# Antibody swaps against mitochondrial thioredoxin

The target is the thioredoxin domain of bovine mitochondrial thioredoxin: TFNIQDGPDFQDRVVNSETPVVVDFHAQWCGPCKILGPRLEKVVAKQHGKVVMAKVDIDDHTDLALEYEVSAVPTVLAMKNGDVVDKFVGIKDEDQLEAFLKKLIG

The starting antibody Fv, numbered sequentially along each chain, is: VH: QVQLVQSGAEVKKPGASVKVSCKASGYTFTNYAINWVRQAPGQGLEWMGEIDFSYDYTYYDEKFQGRVTMTRDTSISTAYMELSRLRSDDTAVYYCARQDLLTGGASLYWGQGTTVTVSS VL: DIQMTQSPSFLSASVGDRVTITCRASQSVDKYLAWYQQKPEKAPKRLIYKASTLDSGVPSRFSGSGSGTEFTLTISSLQPEDFATYYCQQFGGQPHTFGQGTKLEIK

Co-folded model of the target and the binder:
């Protein structure tokens, strides 16, 4: 799990990643984000490196939030080969997160 | 254009409940949380809690825990705040406000306020 | 809970004056602070968000600065319409508490 620092960081570690990436768009003020984040980290850790997790603070990276049309927090994007292949908004339980990741990993 | 329109003024007796509505228009209701804030006469603003609409999340300030319930009806884009076991010090103007994205959580859009008077 | 303390609570000033209002947080809220103006019987109006970003349509005489635990709102040259009560609100942690307010009156 890693926090995106800037646009080049996102390009390198998410867009150009050879491993599928789940991108967690979140905010400091977002209560639901504090529930989802740790839960998603836990489920990603169970995938043994088959997927990595990137975190984007929408207040630090408004350009990324706008570019990927993030209209609510938390929003999670599933990204593979630089493309968004799935997304969801809001809190999911562990079973729902596992299903989401299984579709991404294949 | 974004608007939040609240229900009208209420006069209640101690021990009763009040339910204030906040009807939203001009945006996708389920994309934004609604905060509730009150202001007693001559006093400052007091944050009461929030309801998020994308996943039924609520958070209440502990001083209202057990007395406040925030709900919504997404079919009519309306949020509700209900305060029970009213006391005279619950007399205040109650505001709903939309929690906005990309502005650090600060609300640009507020309802016009609902005056609730609690008197015996 | 993060407590927000505004100072002064009350300020008397003249048109044309430069005034500064401060908010201090009991723990860091990073940049997650907003300033509001409220006139009698009206809802608060947002002036500044993320500590220093001025809202669209807000006069440039208003400015905000600070991060962490100390924040200031400055009005560089008071106008008659600026006499109001000012509040800060933090978004570093729930509950999203307000400062107690600063009432700015004409001298």
């Amino acid at each position: 799990t890693f926090n995106i620092q800037d646009g080049p960081d996102f390009q390198d570690r998410v867009v150009n990643s050879e491993t599928p990436v789940v991108v967690d768009f979140h905010a400091q003020w977002c209560g639901p984000c504090k529930i989802l984040g740790p839960r998603l980290e836990k489920v990603v850790a169970k995938q043994h490196g088959k997927v990595v997790m990137a975190k984007v603070d929408i207040d630090d990276h408004t350009d990324l939030a706008l570019e990927y049309e993030v209209s609510a927090v938390p929003t999670v994007l599933a990204m593979k080969n630089g493309d968004v292949v799935d997304k969801f908004v809001g809190i999911k339980d562990e079973d729902q997160l596992e299903a989401f990741l299984k579709k991404l990993i294949g | 254009q974004v608007q939040l329109v609240q229900s009208g003024a209420e006069v209640k007796k101690p021990g009763a409940s009040v339910k204030v509505s906040c009807k939203a228009s001009g945006y996708t209701f389920t994309n934004y949380a609604i905060n509730w804030v009150r202001q007693a006469p001559g006093q400052g603003l007091e944050w009461m809690g929030e309801i998020d609409f994308s996943y039924d999340y609520t958070y209440y300030d502990e001083k209202f825990q057990g007395r406040v319930t925030m709900t919504r009806d997404t079919s009519i884009s309306t949020a509700y705040m209900e305060l029970s076991r009213l006391r005279s010090d619950d007399t205040a103007v109650y505001y709903c406000a939309r929690q906005d994205l990309l502005t650090g959580g600060a609300s640009l859009y507020w309802g016009q306020g609902t005056t609730v008077t609690v008197s015996s | 809970d993060i407590q927000m303390t505004q100072s002064p609570s009350f300020l008397s000033a003249s048109v044309g004056d430069r005034v500064t209002i401060t908010c201090r947080a009991s723990q860091s809220v990073d940049k997650y602070l907003a300033w509001y103006q409220q006139k009698p019987e009206k809802a608060p109006k947002r002036l500044i968000y993320k500590a220093s970003t001025l809202d669209s349509g807000v006069p440039s005489r208003f400015s905000g600065s600070g991060s962490g635990t100390e924040f200031t709102l400055t009005i560089s040259s008071l106008q008659p319409e600026d006499f109001a009560t000012y509040y800060c609100q933090q978004f570093g942690g729930q509950p999203h508490t307000f400062g107690q307010g600063t009432k700015l009156e004409i001298k």

All structures and binding outcomes here are computed predictions, not measurements.

## Loops facing the target's helices and Asp59

What happens with heavy Y57I and L102H? The pair is predicted to be severely damaging. Originally, Tyr57 in CDR-H2 rests on target Gly31, Pro32 and Ile35, and Leu102 in CDR-H3 on target Ile58, Thr62 and Leu66. The variant cannot be placed reliably, but losing the ring and adding a polar histidine may spoil these largely nonpolar contacts.

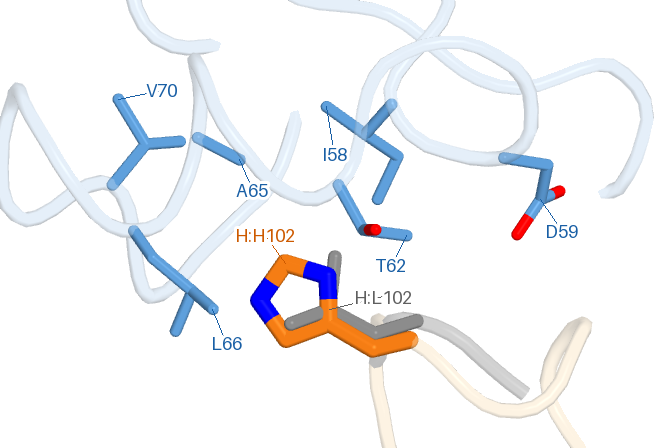
Heavy L102H is shown near target Ile58, Thr62 and Leu66, with the old side chain gray, the new one orange and target residues blue. Each close-up shows one of several predicted models, with close polar atoms joined by dashes; some don't hold up in repeat predictions, and the text doesn't count them.

How do heavy Y57R and light K50I fare? They are predicted to be very damaging, with no dependable pose. Heavy 57 loses its ring again, and isoleucine cannot supply the salt bridge from Lys50 in CDR-L2 to target Asp59.

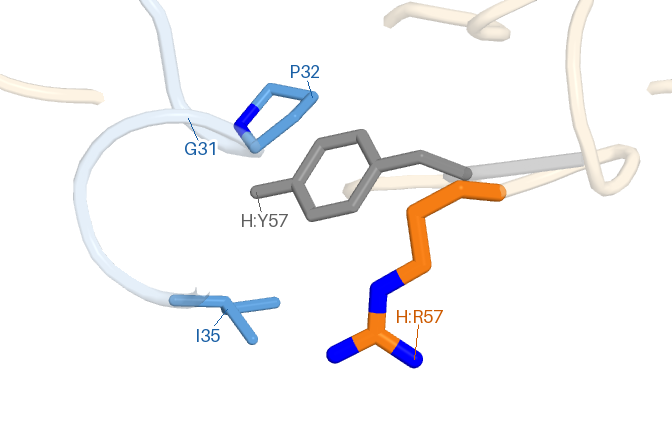
Heavy Y57R, overlaid on the earlier pose, appears beside target Gly31, Pro32 and Ile35.

What about heavy G105F with light F91E? This round is predicted to be highly damaging. Both original residues graze target Trp29. The new phenylalanine finds no lasting contact, while heavy Leu101 loses target Ser71 and Val73, and heavy Leu102 loses Thr62. Added bulk or charge may displace CDR-H3.

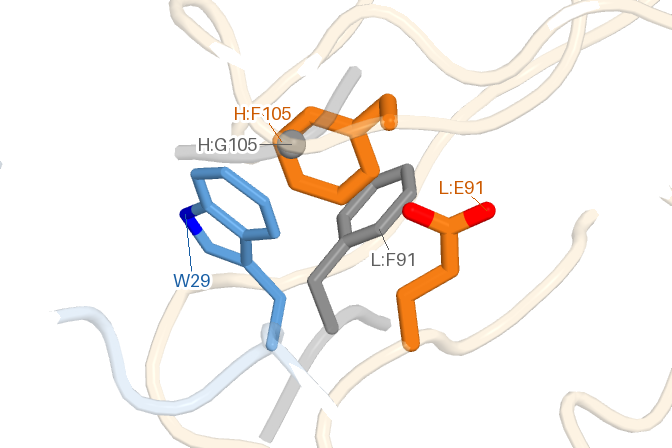
Light F91E and heavy G105F are drawn with target Trp29.

Do heavy N31Q and G104T change anything? Together they are predicted to be damaging. Heavy 31 still only brushes the target, but the backbone hydrogen bond from heavy Gly104 to target Asp59 disappears, and heavy Leu102 leaves target Thr62 and Leu66. The loop may need glycine's flexibility.

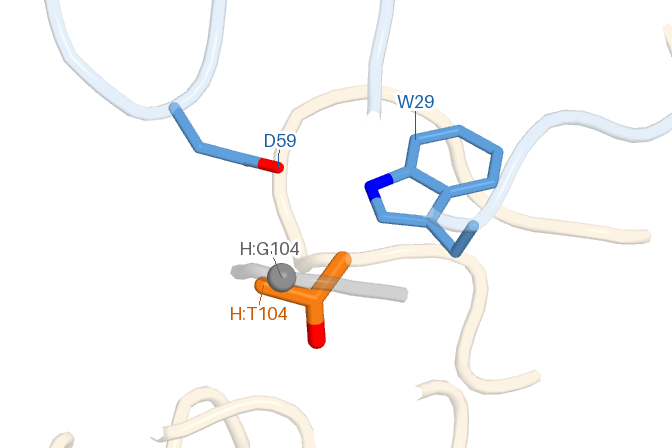
Heavy G104T appears with target Trp29 and Asp59.

What follows from heavy L101T and G104K? The swaps are predicted to be severely damaging. Heavy Leu101 normally lies against target Trp29, Ser71, Ala72 and Val73. No trustworthy pose emerges, though threonine may cover too little of that surface and lysine may crowd the loop.

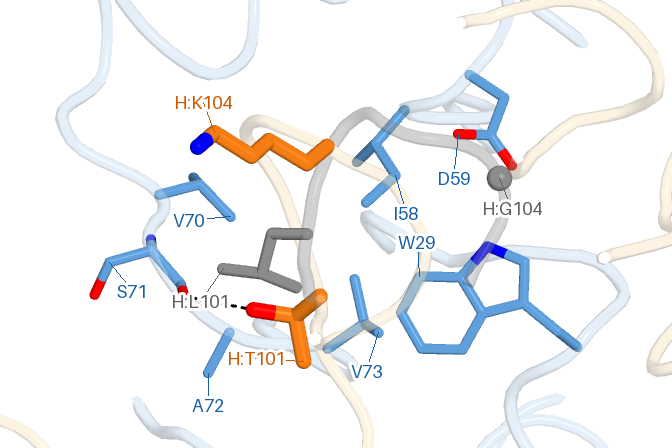
Heavy L101T and G104K are shown with target Trp29, Asp59 and Val70 through Val73.

## Around target Trp29 and Pro32

How does heavy Q99G pair with light F91L? It is predicted to be tolerated, about level with the start, and is not kept. Heavy Gln99 and Leu101 give up their packing on target Trp29, while light Tyr32 gains it, perhaps compensating. Light 91 remains marginal.

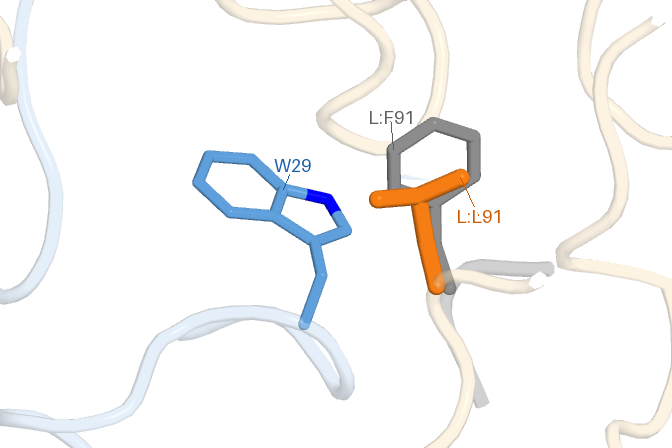
Light F91L is drawn beside target Trp29.

What do heavy E50R and Y55F do? They are predicted to be damaging. Heavy Tyr55 touches target Pro32, Pro74, Gly90 and Ile91 and hydrogen-bonds to the Val73 backbone, whereas phenylalanine here holds no stable contact. Heavy Arg50 bonds to the target's Trp29 backbone, but light Lys50 loses its salt bridge. Either swap could be responsible.

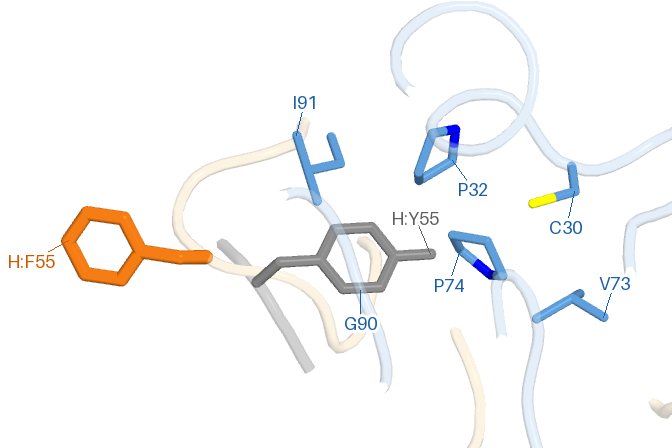
Heavy Y55F appears among target Pro32, Val73, Pro74, Gly90 and Ile91.

And heavy S54Y with Y57H? This combination is predicted to be highly damaging, and its placement is uncertain. Heavy Ser54 only skims target Val89 and Gly90, where tyrosine may not fit, and histidine offers target Pro32 a smaller, more polar ring.

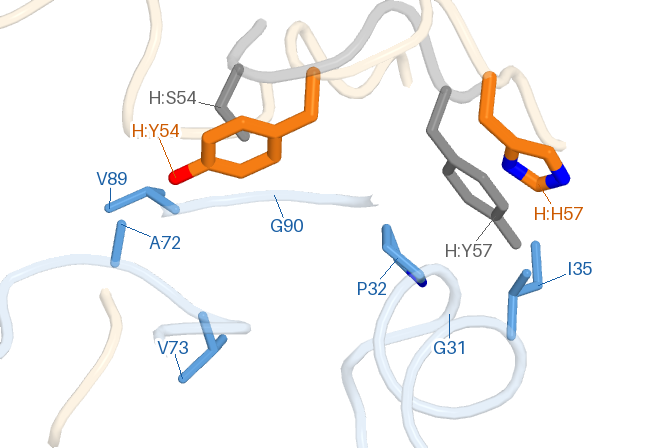
Heavy Y57H and S54Y are shown with target Pro32, Ile35, Val89 and Gly90.

Where do heavy L102I and G104L lead? They are predicted to be very damaging, leaving no reliable pose. Isoleucine stays hydrophobic but branches nearer the backbone, which may fit target Thr62 and Leu66 poorly. Replacing the glycine may also disturb its bond to target Asp59.

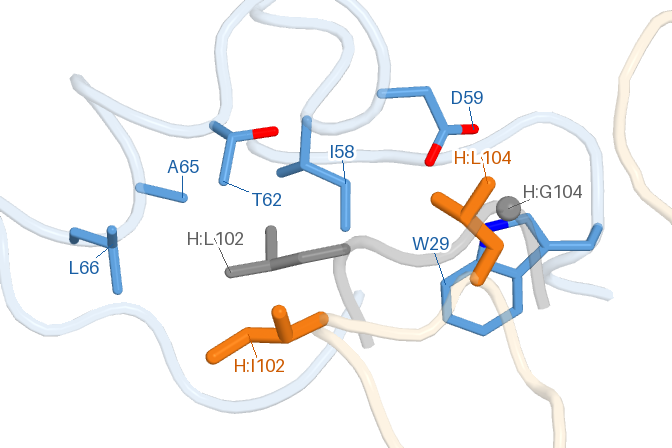
Heavy L102I and G104L appear with target Ile58, Asp59, Thr62 and Leu66.

What comes of heavy Y55M and G105W? The round is predicted to be severely damaging. Without a credible pose the cause is uncertain, but methionine removes a ring from target Pro32, and tryptophan may crowd the space near target Trp29.

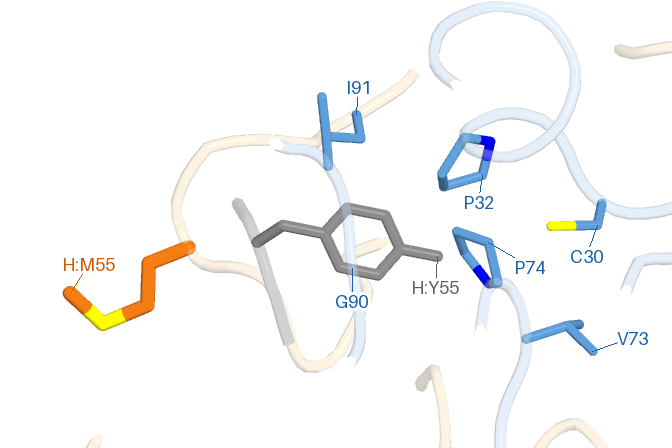
Heavy Y55M is drawn with target Pro32, Val73, Pro74 and Ile91.

How do heavy N31T and Y57F compare with the start? They are predicted to be damaging. Heavy Thr31 gains packing on target Ala72, and heavy Phe57 keeps tyrosine's partners, so the contacts do not explain the result.

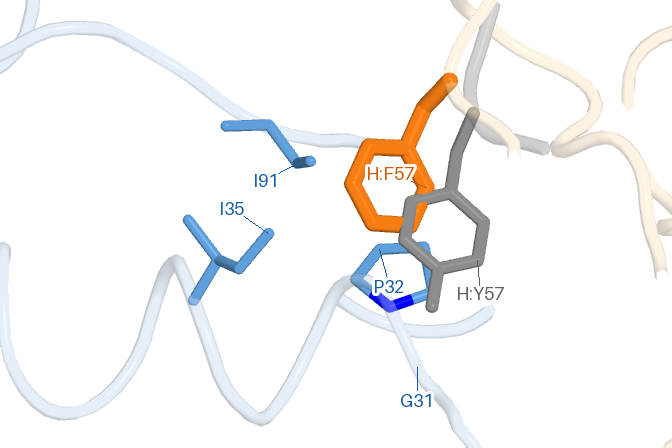
Heavy Y57F is shown beside target Gly31, Pro32 and Ile35.

What is the effect of heavy Q99W and L102M? The pair is predicted to be damaging. Heavy Trp99 still meets target Trp29, but heavy Met102 retains only target Thr62, and hydrogen bonds to target Asp57 and Asp59 are lost. The new shapes may shift neighboring loops.

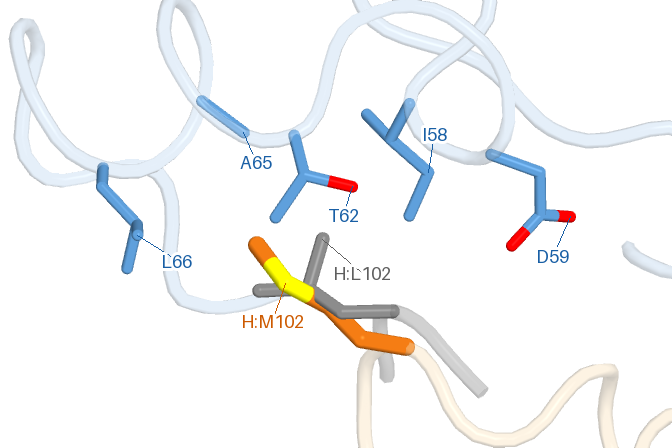
Heavy L102M appears with target Ile58, Thr62 and Leu66.

What about heavy D52Y with light F91Q? These swaps are predicted to be advantageous, replacing the start as the best design so far. Heavy Tyr52 meets target Pro32 as aspartate did, and a ring plausibly suits proline better. Heavy Tyr55 adds packing on target Val73 and Val89. Light Gln91 stays peripheral, and some light-chain contacts with target Gln28, Trp29 and Asp57 vanish. Neither swap can be credited alone.

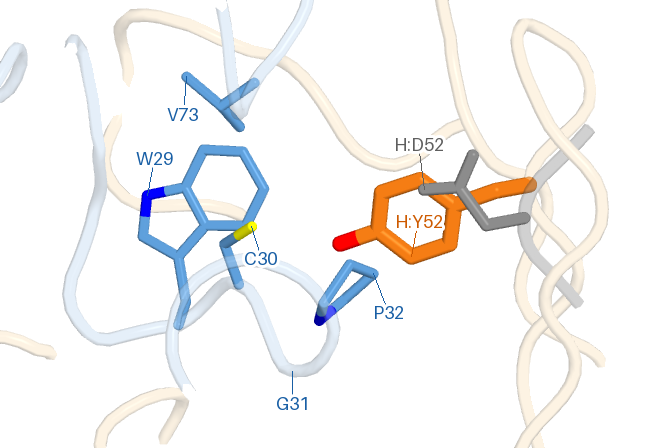
Heavy D52Y is drawn with target Trp29 through Pro32 and Val73.

## The heavy CDR-H3 and CDR-H2 loops

How do heavy G104L and light D30N fare on this background? Against the best design so far, they are predicted to be highly damaging. Heavy Leu104 touches target Asp59 without glycine's hydrogen bond, and heavy Leu102 loses target Ile58, Thr62 and Leu66, suggesting a displaced loop. Light 30 still just grazes target Gln28.

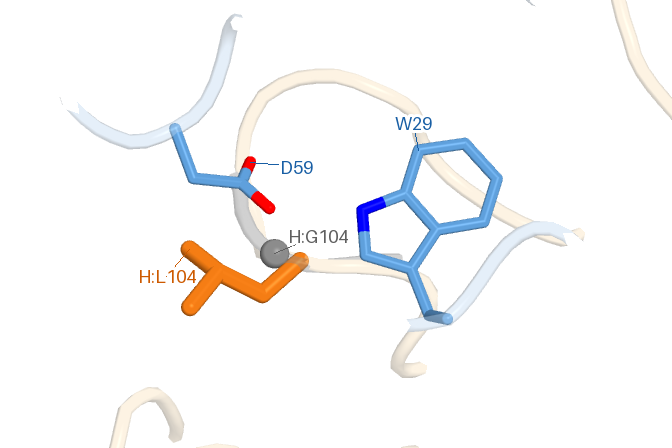
Heavy G104L appears beside target Trp29 and Asp59.

What happens when heavy Y57R accompanies G105P? The result is predicted to be very damaging, with no convincing pose. Arginine removes the ring lying on target Gly31 and Pro32, and proline may restrict the CDR-H3 backbone.

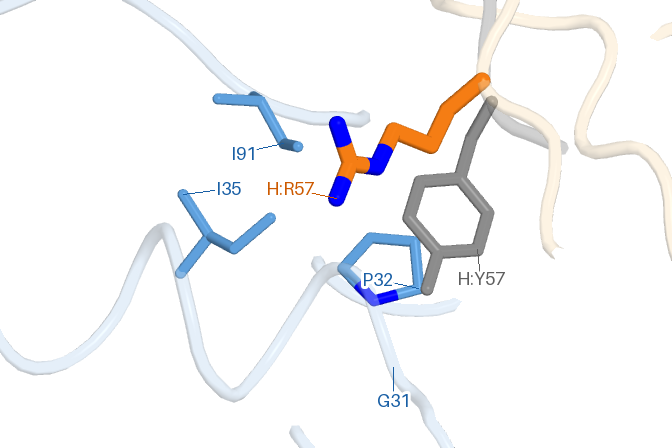
Heavy Y57R is shown with target Gly31, Pro32, Ile35 and Ile91.

What do heavy F53P and Y55F bring? They are predicted to be advantageous, and both carry forward. Heavy Phe55 loses tyrosine's bond to target Val73 and sits on target Pro32, Gly90 and Ile91. Heavy 53 has no persistent contact before or after, so proline may act through loop shape. Since Y55F also appears in a damaging pair, its surroundings probably matter.

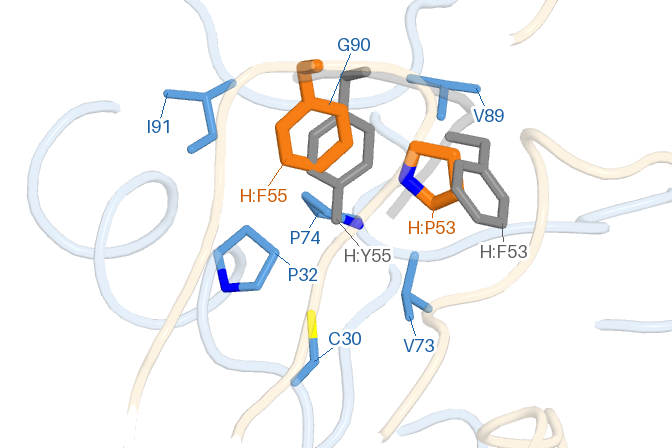
Heavy Y55F and F53P appear with target Pro32, Val73, Gly90 and Ile91.

## The target's acidic edge and Pro32 patch

Where do light Y32R and Q91L lead? This pair is predicted to be advantageous and joins the best design so far. In CDR-L1, Arg32 trades tyrosine's hydrogen bond to target Asp57 for salt bridges with Asp57 and Asp59. In CDR-L3, Leu91 settles against target Trp29, which glutamine only brushes. Charge pairing and hydrophobic contact may both contribute.

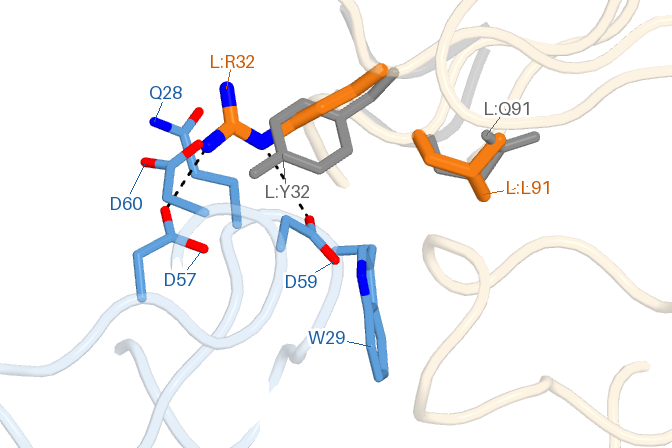
Light Y32R and Q91L are drawn with target Gln28, Trp29, Asp57 and Asp59.

What if heavy Y52D and F55Y restore the starting residues? The reversal is predicted to be damaging and is dropped. Heavy Asp52 still touches target Pro32, but heavy Tyr55 keeps only target Gly90, losing Pro32 and Ile91. The altered loop seems to prefer the less polar pair.

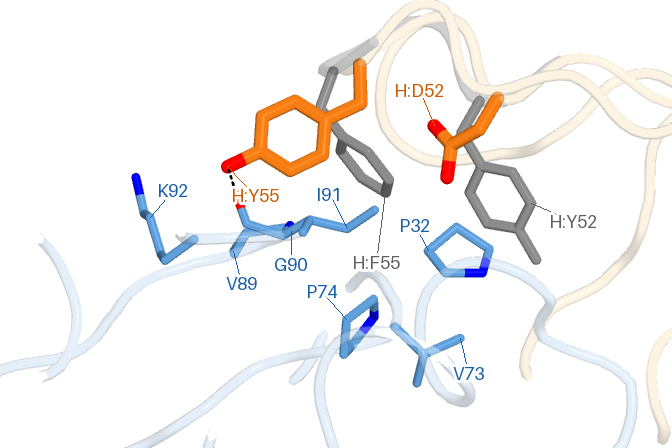
Heavy F55Y and Y52D are shown with target Pro32, Gly90 and Ile91.

## The whole interface

The overall best design carries heavy D52Y, F53P and Y55F with light Y32R and F91L, and is predicted to bind far better than the start: VH: QVQLVQSGAEVKKPGASVKVSCKASGYTFTNYAINWVRQAPGQGLEWMGEIYPSFDYTYYDEKFQGRVTMTRDTSISTAYMELSRLRSDDTAVYYCARQDLLTGGASLYWGQGTTVTVSS VL: DIQMTQSPSFLSASVGDRVTITCRASQSVDKRLAWYQQKPEKAPKRLIYKASTLDSGVPSRFSGSGSGTEFTLTISSLQPEDFATYYCQQLGGQPHTFGQGTKLEIK

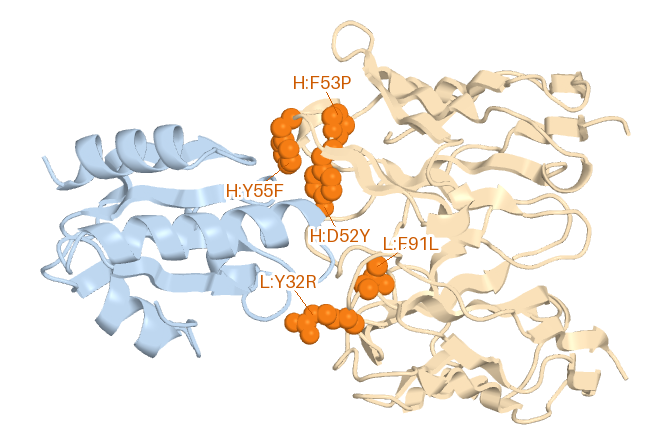
The final complex shows the target in pale blue, the binder in pale orange and the changed side chains as orange spheres.

What does this target want from a binder? The predictions favor aromatic rings around target Pro32: tyrosine at heavy 52 and 57, and phenylalanine at heavy 55 when accompanied by heavy Pro53. They favor leucines at heavy 101 and 102 for the target's Ser71 to Val73 loop and its Thr62 and Leu66 helix. Light Leu91, light His96 and heavy Gln99 surround target Trp29, while positive light Arg32 and Lys50 suit the target's acidic edge at Asp57 and Asp59.

The predictions disfavor replacing heavy Tyr57, Leu102, Gly104 or Gly105, as every round that does so is predicted to be damaging. Because all swaps come in pairs, these single-position preferences remain inferences.